# A nanobody on the helix and strand face of a CaMKII association domain

The binder covers a patch where the end of a helix, rich in phenylalanine, meets the edge of a sheet studded with charged residues. The target is the calcium/calmodulin-dependent protein kinase II association domain from Pseudomonadota, and the binder is a nanobody, a single antibody domain.

Target sequence: MKRNLAERAQQLQGPRYRGARSTLVNWTEAVAAGQIEGILKLYAPDAVLVPTLSNEIVFSEDDRRRYFEFFLSDGVPSCEIKRDEVRIDQQNSTVLIGGIYCFVFPRKSGVEKVPARFLFTFEEFGTRWLITGHHSSRCV

Starting nanobody sequence: EVQLVESGGGLVQAGGSLRLFCAASGFTFNDYAMAWLRQAPGKRREWVALISYDGRTNYADSVKDRFTISRDNAKNTVSLQMNSLKPEDTAIYFCARLLGGFLILWGQGTQVTVSS

Predicted starting complex, target first:
């Protein structure tokens, strides 16, 4: 099903988009601040994280905590969204944002950049939009 | 050529010890975090121990207090001292270069077998 440009433009100005986008921005800020608890609170309790380091699907909060502790152990990077595309499902109040982000890690001799593909899904829980799905894989 | 070469694996009885070594070449070793990963037959690869470029360490809960990761930046080596080994530690152990939890480079691995 295709949506016309005017209808899509209205959706990108609506509360679903703003809610999901705000959570994505908060996620990038929490990562850049090195705040494990700040990152974890953005995920729904049953959120699914599929990282590239192992074949393991990360489902529990404890597993997500260990993943981000590991992720941040090599320094605290900044995270820039380079490109993204958005799909909004108004009937079920869900939003999907997929794209490329780039992590920039400080090194003694400058910076090292890791561009990666991402896919996030978001759902509304009361007054907050939480991440319900997340995949991250390095661009080669 | 960038390479990671693991050694020191073998057969050991439960409760015993082994020390694994990883020789790195072809990149600026001092700039990178290094890790040991392992993979048992039919299981997924899991991380075991991590050492940052400046020497800070982190361990999986299953090996904490039994394994010690260390690095020698002068020799471009990473080591894993494994004590109080259990049959559950049986796996192929891989040395890896990481960045932000992303697996960048890994070796061919060395087999560790712990008999009961």
């Amino acid at each position: 099903m295709k949506r016309n440009l005017a209808e899509r433009a209205q959706q990108l100005q609506g509360p679903r988009y703003r809610g999901a986008r705000s959570t994505l921005v908060n996620w990038t800020e929490a990562v850049a601040a090195g705040q494990i608890e700040g990152i974890l609170k953005l995920y729904a309790p049953d959120a699914v994280l599929v990282p590239t380091l192992s074949n393991e699907i990360v489902f529990s909060e404890d597993d997500r905590r260990r993943y981000f502790e590991f992720f941040l152990s090599d320094g605290v990077p900044s995270c820039e969204i380079k490109r993204d595309e958005v799909r909004i499902d108004q009937q079920n109040s869900t939003v999907l944002i997929g794209g490329i982000y780039c992590f920039v890690f400080p090194r003694k001799s400058g910076v090292e950049k890791v561009p990666a593909r991402f896919l996030f899904t978001f759902e509304e829980f009361g007054t907050r939009w939480l991440i319900t799905g997340h995949h991250s894989s390095r661009c080669v | 050529e960038v390479q990671l070469v693991e050694s020191g694996g073998g057969l050991v009885q439960a409760g015993g010890s082994l020390r694994l070594f990883c020789a790195a070449s072809g990149f600026t070793f001092n700039d990178y975090a290094m890790a040991w990963l392992r993979q048992a037959p039919g299981k997924r690869r899991e991380w075991v121990a991590l050492i940052s470029y400046d020497g800070r360490t982190n361990y999986a809960d299953s090996v904490k207090d039994r394994f010690t990761i260390s690095r020698d930046n002068a020799k471009n080596t990473v080591s894993l001292q494994m004590n109080s080994l259990k049959p559950e530690d049986t796996a192929i152990y891989f040395c890896a270069r990481l960045l932000g939890g992303f697996l960048i480079l890994w070796g061919q691995g060395t087999q560790v077998t712990v008999s009961s």

Residues are numbered sequentially along each chain as shown. The outcomes and contacts below are a structure prediction model's reading of the interface; none was measured in a laboratory, and whether any of these designs binds is unknown.

On the target, Phe70, Phe71, Leu53, Phe105 and Val114 supply greasy surface, while Arg66, Asp74, Arg107, Glu112 and Arg138 place charge around it. In the starting model, the nanobody's Leu50 and Trp47 lay against target Phe70, its Asp61 formed a salt bridge with target Arg66, and its third loop (CDR3) reached across to the sheet. There, binder Phe102 rested on a mixed surface that included target Phe71, Val114 and Arg138.

1. Trial 1 combined four substitutions: tyrosine 53 to glycine in CDR2, and glycine 100 to serine, glycine 101 to alanine and leucine 103 to phenylalanine in CDR3. Tyr53 had grazed target Asp74 and Arg107, the two glycines had made slight contacts around Phe71, and Leu103 had lain on Leu53. The new version was less likely to bind, by the model, and the starting design was kept. None of the four new residues was placed with confidence, so the contacts do not show which one did the harm.

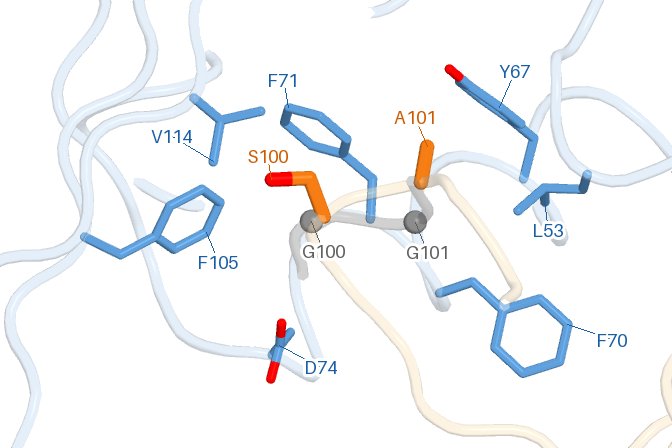
Binder Gly100 to serine and Gly101 to alanine, with the old side chains in gray, the new ones in orange and target residues including Phe70, Phe71 and Phe105 in blue. The close-ups each come from a single predicted structure, whose polar contacts are dashed; only those that persist from model to model count as bonds in the text.

2. Trial 2 also made four substitutions in the starting design: tyrosine 53 to threonine, phenylalanine 102 to glutamate, leucine 103 to phenylalanine and isoleucine 104 to aspartate. Phe102 had covered the mixed patch described above, and Ile104 had lain on target Arg138. The modelled interaction got stronger, and all four were carried forward. Glu102 and Asp104 now each formed a salt bridge with Arg138, and Glu102 also hydrogen-bonded to target Thr52. Thr53 paired with Ser73, backbone to backbone. Acidic side chains plausibly suit the positive Arg138 better than greasy ones, though the trial cannot divide the credit.

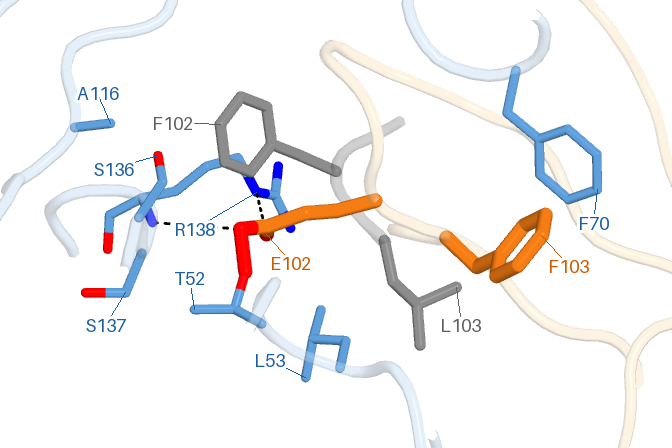
Binder Phe102 to glutamate and Leu103 to phenylalanine, near target Thr52, Leu53 and Arg138.

3. Trial 3 tested serine 52 to threonine in CDR2 of the best design so far. Ser52 sat against target Ser73. The substitution scored below its parent and was not kept. The model gave Thr52 no settled position; the extra methyl group may be more than this close contact allows.

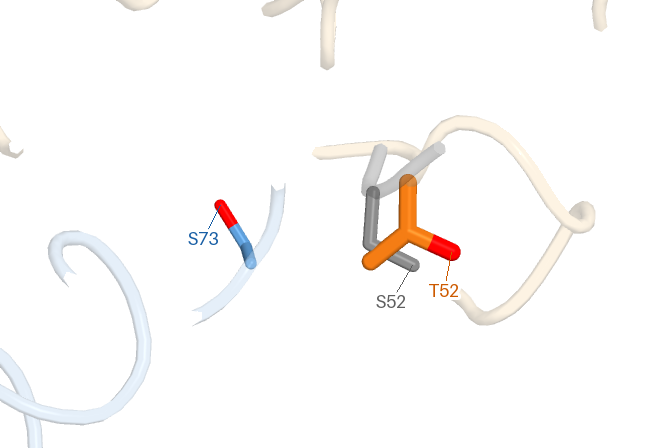
Binder Ser52 to threonine, beside target Ser73.

4. Trial 4 took leucine 50, the CDR2 residue resting on target Phe70, to tryptophan. The prediction was essentially unchanged, and leucine stayed in the best design so far. Trp50 spread over Glu69, Phe70 and Ser73, but binder Trp47 lost its own contact with Phe70. The larger ring may simply have taken over surface that was already covered.

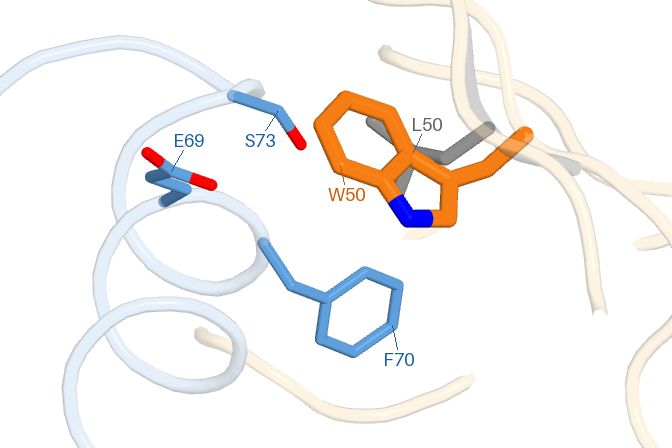
Binder Leu50 to tryptophan, near target Glu69, Phe70 and Ser73.

5. Trial 5 changed leucine 99 to tyrosine. This CDR3 residue lay on target Glu112 and Val114, at the sheet. The substitution was predicted to destabilize the complex strongly, and it was dropped. Tyr99 had no reliable placement. A likely reason is that a bulkier, more polar side chain fits poorly where a compact greasy one had nestled.

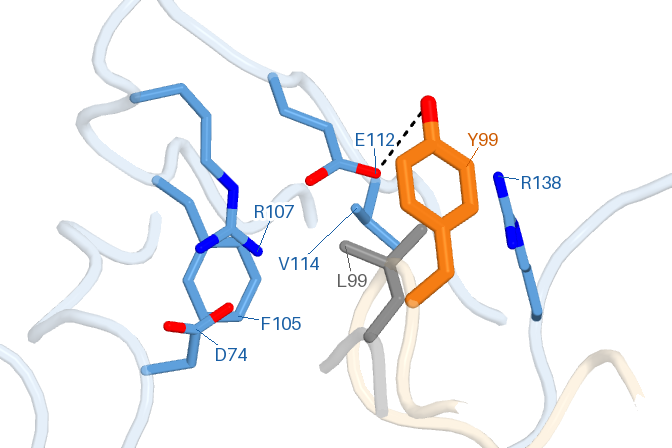
Binder Leu99 to tyrosine, near target Phe105, Glu112 and Val114.

6. Trial 6 paired asparagine 30 to serine in CDR1 with glycine 100 to alanine in CDR3. Asn30 had only brushed target Lys108, and Gly100 had only brushed Phe71, Asp74 and Phe105. The pair was more likely to bind, by the model, and became the best design so far. Ser30 hydrogen-bonded to Lys108, while Ala100 rested on Phe105 and Val114. Alanine's methyl group offers greasy surface that glycine lacks, which may have helped, but the two changes were not separated.

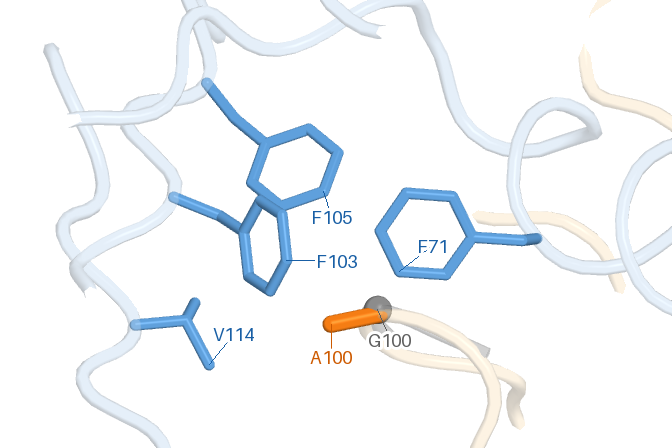
Binder Gly100 to alanine, near target Phe71, Phe105 and Val114.

7. Trial 7 brought together serine 52 to proline, threonine 53 to aspartate, leucine 99 to threonine and aspartate 104 to leucine. Before the change, Ser52 touched target Ser73, Thr53 paired with Ser73 through the backbone and lay on Asp74, Leu99 covered Val114 and Arg138, and Asp104 lightly touched Arg138. The modelled interaction became much weaker, and the parent was retained. All four replacements were poorly defined. Placing Asp53 near the negative Asp74 may have contributed, but the blame cannot be assigned.

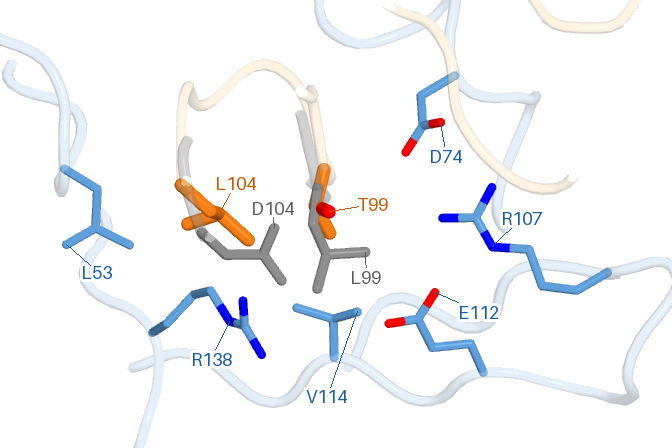
Binder Leu99 to threonine and Asp104 to leucine, near target Val114 and Arg138.

8. Trial 8 replaced tyrosine 59, at the end of CDR2, with arginine. The tyrosine made only slight contact with target Arg66. The result was about level with the best design so far, which was left as it was. Arg59 held no steady contact with the target. The original side chain was probably contributing little here.

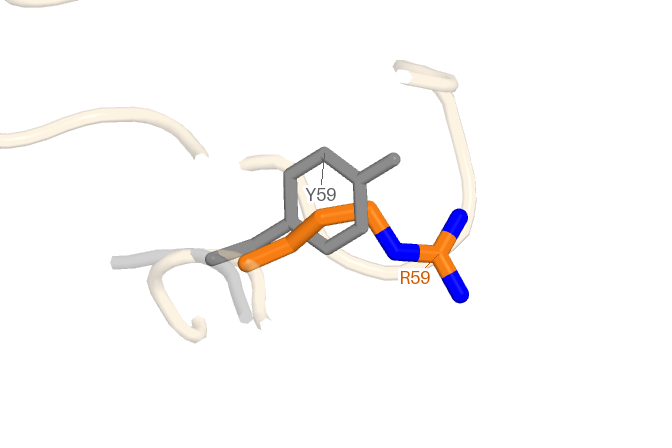
Binder Tyr59 to arginine, with no target residue close enough to be drawn.

9. Trial 9 returned to serine 52, still resting on target Ser73, and made it aspartate. The design scored below its parent, so serine remained. Asp52 kept the contact with Ser73, and Asp104 gained a salt bridge with Arg138, but binder Asp31 lost its hydrogen bonds to target Ser109. That loss may matter, although the contacts as a whole do not settle the question.

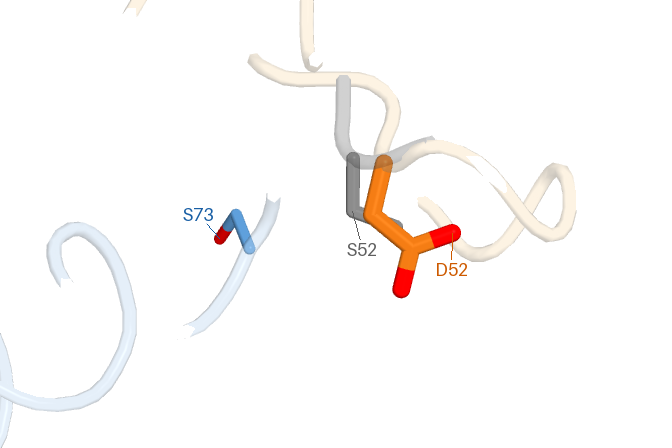
Binder Ser52 to aspartate, beside target Ser73.

10. Trial 10 joined threonine 28 to histidine in CDR1 with glutamate 102 to tyrosine in CDR3. Thr28 barely reached target Lys108 and Ser109, whereas Glu102 held Arg138 by a salt bridge and a hydrogen bond to its backbone. The pair was less likely to bind, by the model, and was set aside. His28 rested on Ser109, but Tyr102 kept only packing against Arg138. Losing the negative charge opposite an arginine is a plausible cause, with the histidine's share unknown.

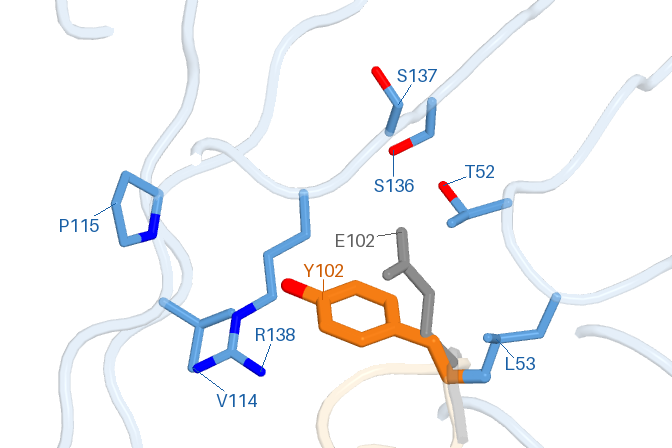
Binder Glu102 to tyrosine, near target Thr52, Ser137 and Arg138.

11. Trial 11 put asparagine in place of alanine 33, a CDR1 residue tucked against target Ser73 and Asp74. The complex was predicted to be far less stable, and alanine was kept. On paper Asn33 gained, hydrogen-bonding to Ser73 and to the backbone of Phe70. Yet Asp31 lost its bonds to Ser109 and Ser52 its contact with Ser73. The larger side chain may have disturbed its neighbors.

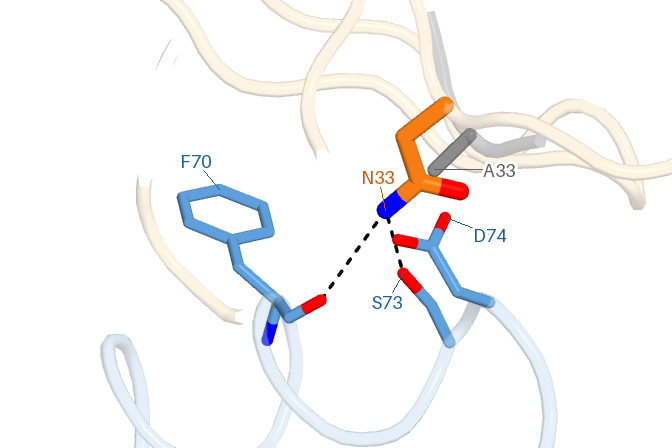
Binder Ala33 to asparagine, near target Phe70, Ser73 and Asp74.

12. Trial 12 exchanged leucine 98, at the start of CDR3, for isoleucine. Leu98 lay on target Phe70. The modelled interaction fell sharply, and the substitution was not adopted. Ile98 made only faint contact with Phe70, Ser73 and Asp74. Both side chains are greasy and equal in size, so their different branching is the likeliest cause.

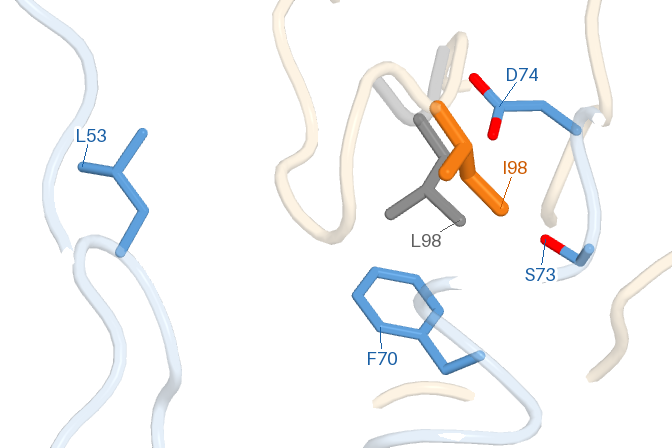
Binder Leu98 to isoleucine, near target Phe70, Ser73 and Asp74.

13. Trial 13 changed two CDR2 residues that both rested on target Phe70: leucine 50 to tyrosine and asparagine 58 to lysine. The result ranked below the best design so far, which stood. Tyr50 still covered Phe70 and added Ser73, and Lys58 formed a salt bridge with Glu69. Against these gains, Asp31 lost its hydrogen bonds to Ser109 and Trp47 its contact with Arg66. The contacts do not show which change cost more.

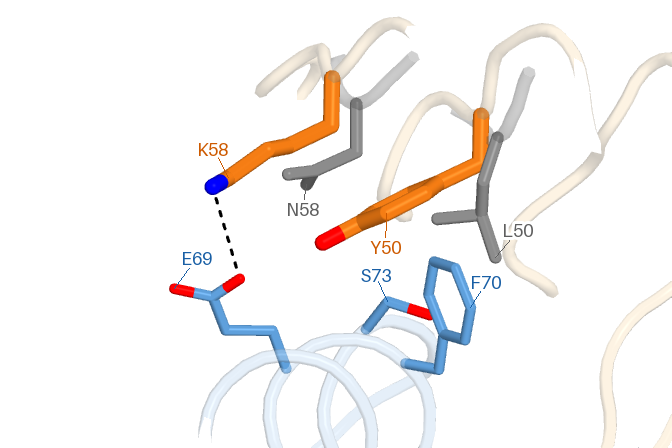
Binder Leu50 to tyrosine and Asn58 to lysine, near target Glu69, Phe70 and Ser73.

14. Trial 14 reduced tyrosine 32 in CDR1 to glycine. The tyrosine lay on target Arg107 and Glu112 and hydrogen-bonded to Glu112. Predicted binding dropped by a large margin, and tyrosine was retained. Gly32 had no dependable placement. With no side chain, it can supply neither the ring nor the hydrogen bond, which probably explains the drop.

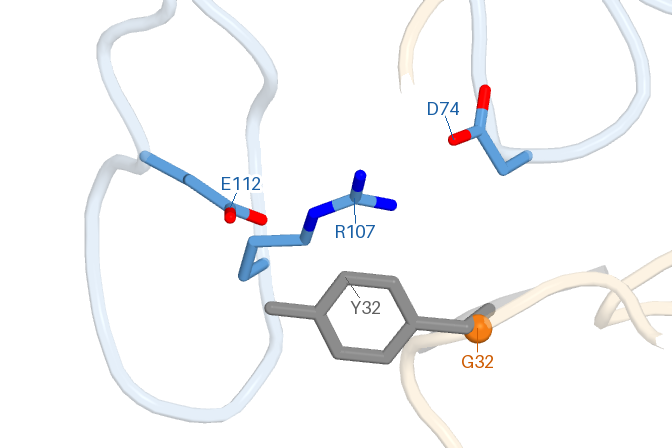
Binder Tyr32 to glycine, near target Arg107 and Glu112.

15. Trial 15 repeated tyrosine 32 to glycine and added threonine 53 to tyrosine, glutamate 102 to phenylalanine and phenylalanine 103 to leucine. The old residues touched, in turn, target Arg107 and Glu112; Ser73 and Asp74; Thr52 and Arg138; and Leu53. This version scored far below the best design so far and was discarded. The model could place none of the four replacements confidently. Losing Tyr32 had been enough for a large drop by itself, so the other three cannot be judged.

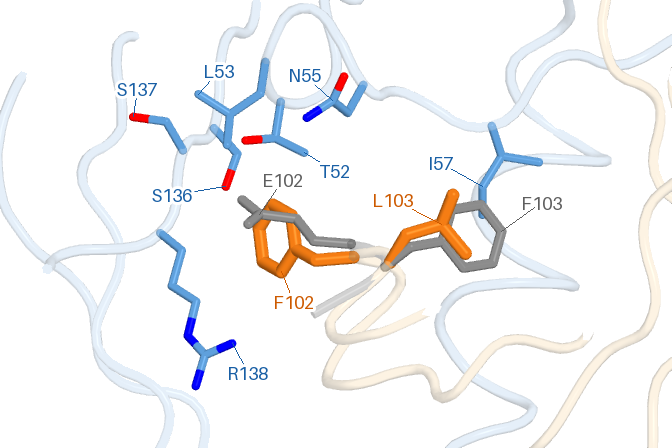
Binder Glu102 to phenylalanine and Phe103 to leucine, near target Thr52, Leu53 and Arg138.

16. Trial 16 changed leucine 98, still lying on target Phe70, to histidine. The substitution was predicted to stabilize the complex, and it was carried forward. His98 covered Phe70 and Phe71 and hydrogen-bonded to Ser73, Asp74 and the backbone of Phe70. Some CDR1 contacts with Lys108 were lost. A side chain both aromatic and polar seems well matched to a spot where phenylalanines border polar groups.

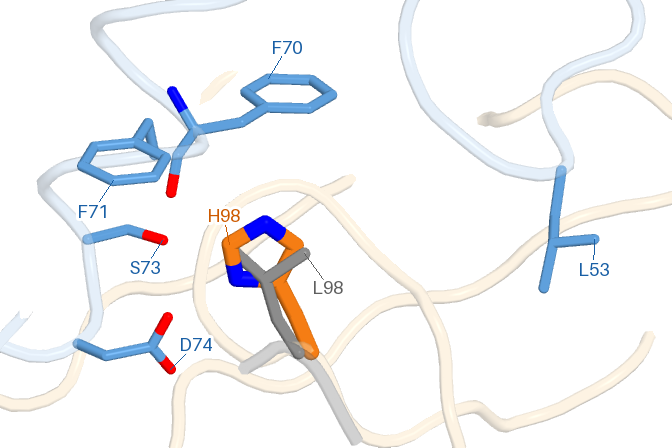
Binder Leu98 to histidine, near target Phe70, Phe71, Ser73 and Asp74.

17. Trial 17 turned alanine 33 into leucine. The alanine rested on target Ser73 and formed a backbone hydrogen bond to Asp74. The change made binding far less likely, by the model, and was rejected. Leu33 lay on Phe70 and Asp74, but the backbone bond was gone, and Trp47 and Ser52 lost contacts. Bulk is again the probable problem, now with a greasy side chain.

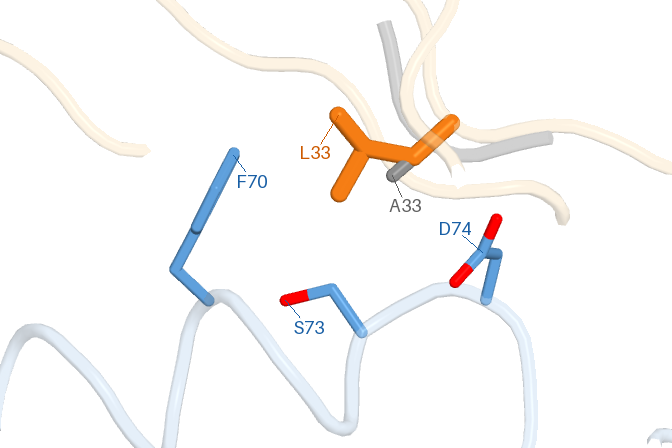
Binder Ala33 to leucine, near target Phe70, Ser73 and Asp74.

The best design overall was the one from trial 16, predicted to bind far better than the starting nanobody.

Final nanobody sequence: EVQLVESGGGLVQAGGSLRLFCAASGFTFSDYAMAWLRQAPGKRREWVALISTDGRTNYADSVKDRFTISRDNAKNTVSLQMNSLKPEDTAIYFCARHLAGEFDLWGQGTQVTVSS

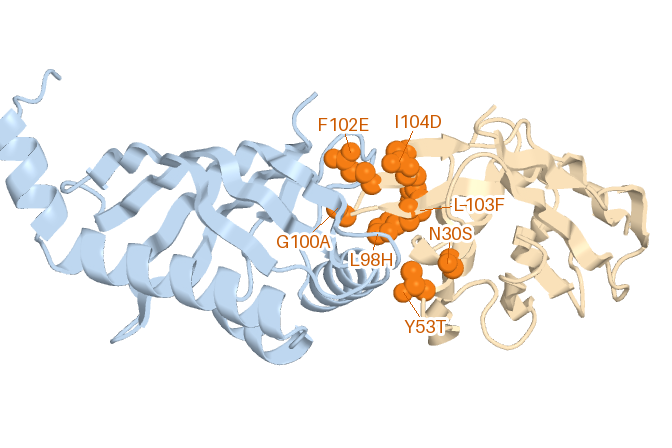
The whole final complex, with the target in pale blue, the binder in pale orange and the side chains that differ from the start as orange spheres.

What does this target want from a binder? Around Phe70, the predictions favor leucine at position 50 and histidine at 98. Tryptophan at 50 was no better, and isoleucine at 98 was much worse. Close to Ser73 and Asp74, they favor small residues: alanine at 33, where both asparagine and leucine did badly, and serine at 52, where no replacement helped.

Toward the sheet, they favor tyrosine at 32, facing Arg107 and Glu112, and leucine at 99, near Val114. Alanine at 100 looks useful, though it arrived together with Ser30. Opposite Arg138, acidic residues at 102 and 104 appear to suit the positive charge, but they were only ever tested alongside other changes. The same doubt covers threonine at 53.

The things to avoid are bulk at 33, loss of the side chain at 32, and greasy or uncharged replacements opposite Arg138, the last with less certainty. New contacts alone are a poor guide: Asn33 and Lys58 both came with added bonds, in designs that were predicted to bind less well.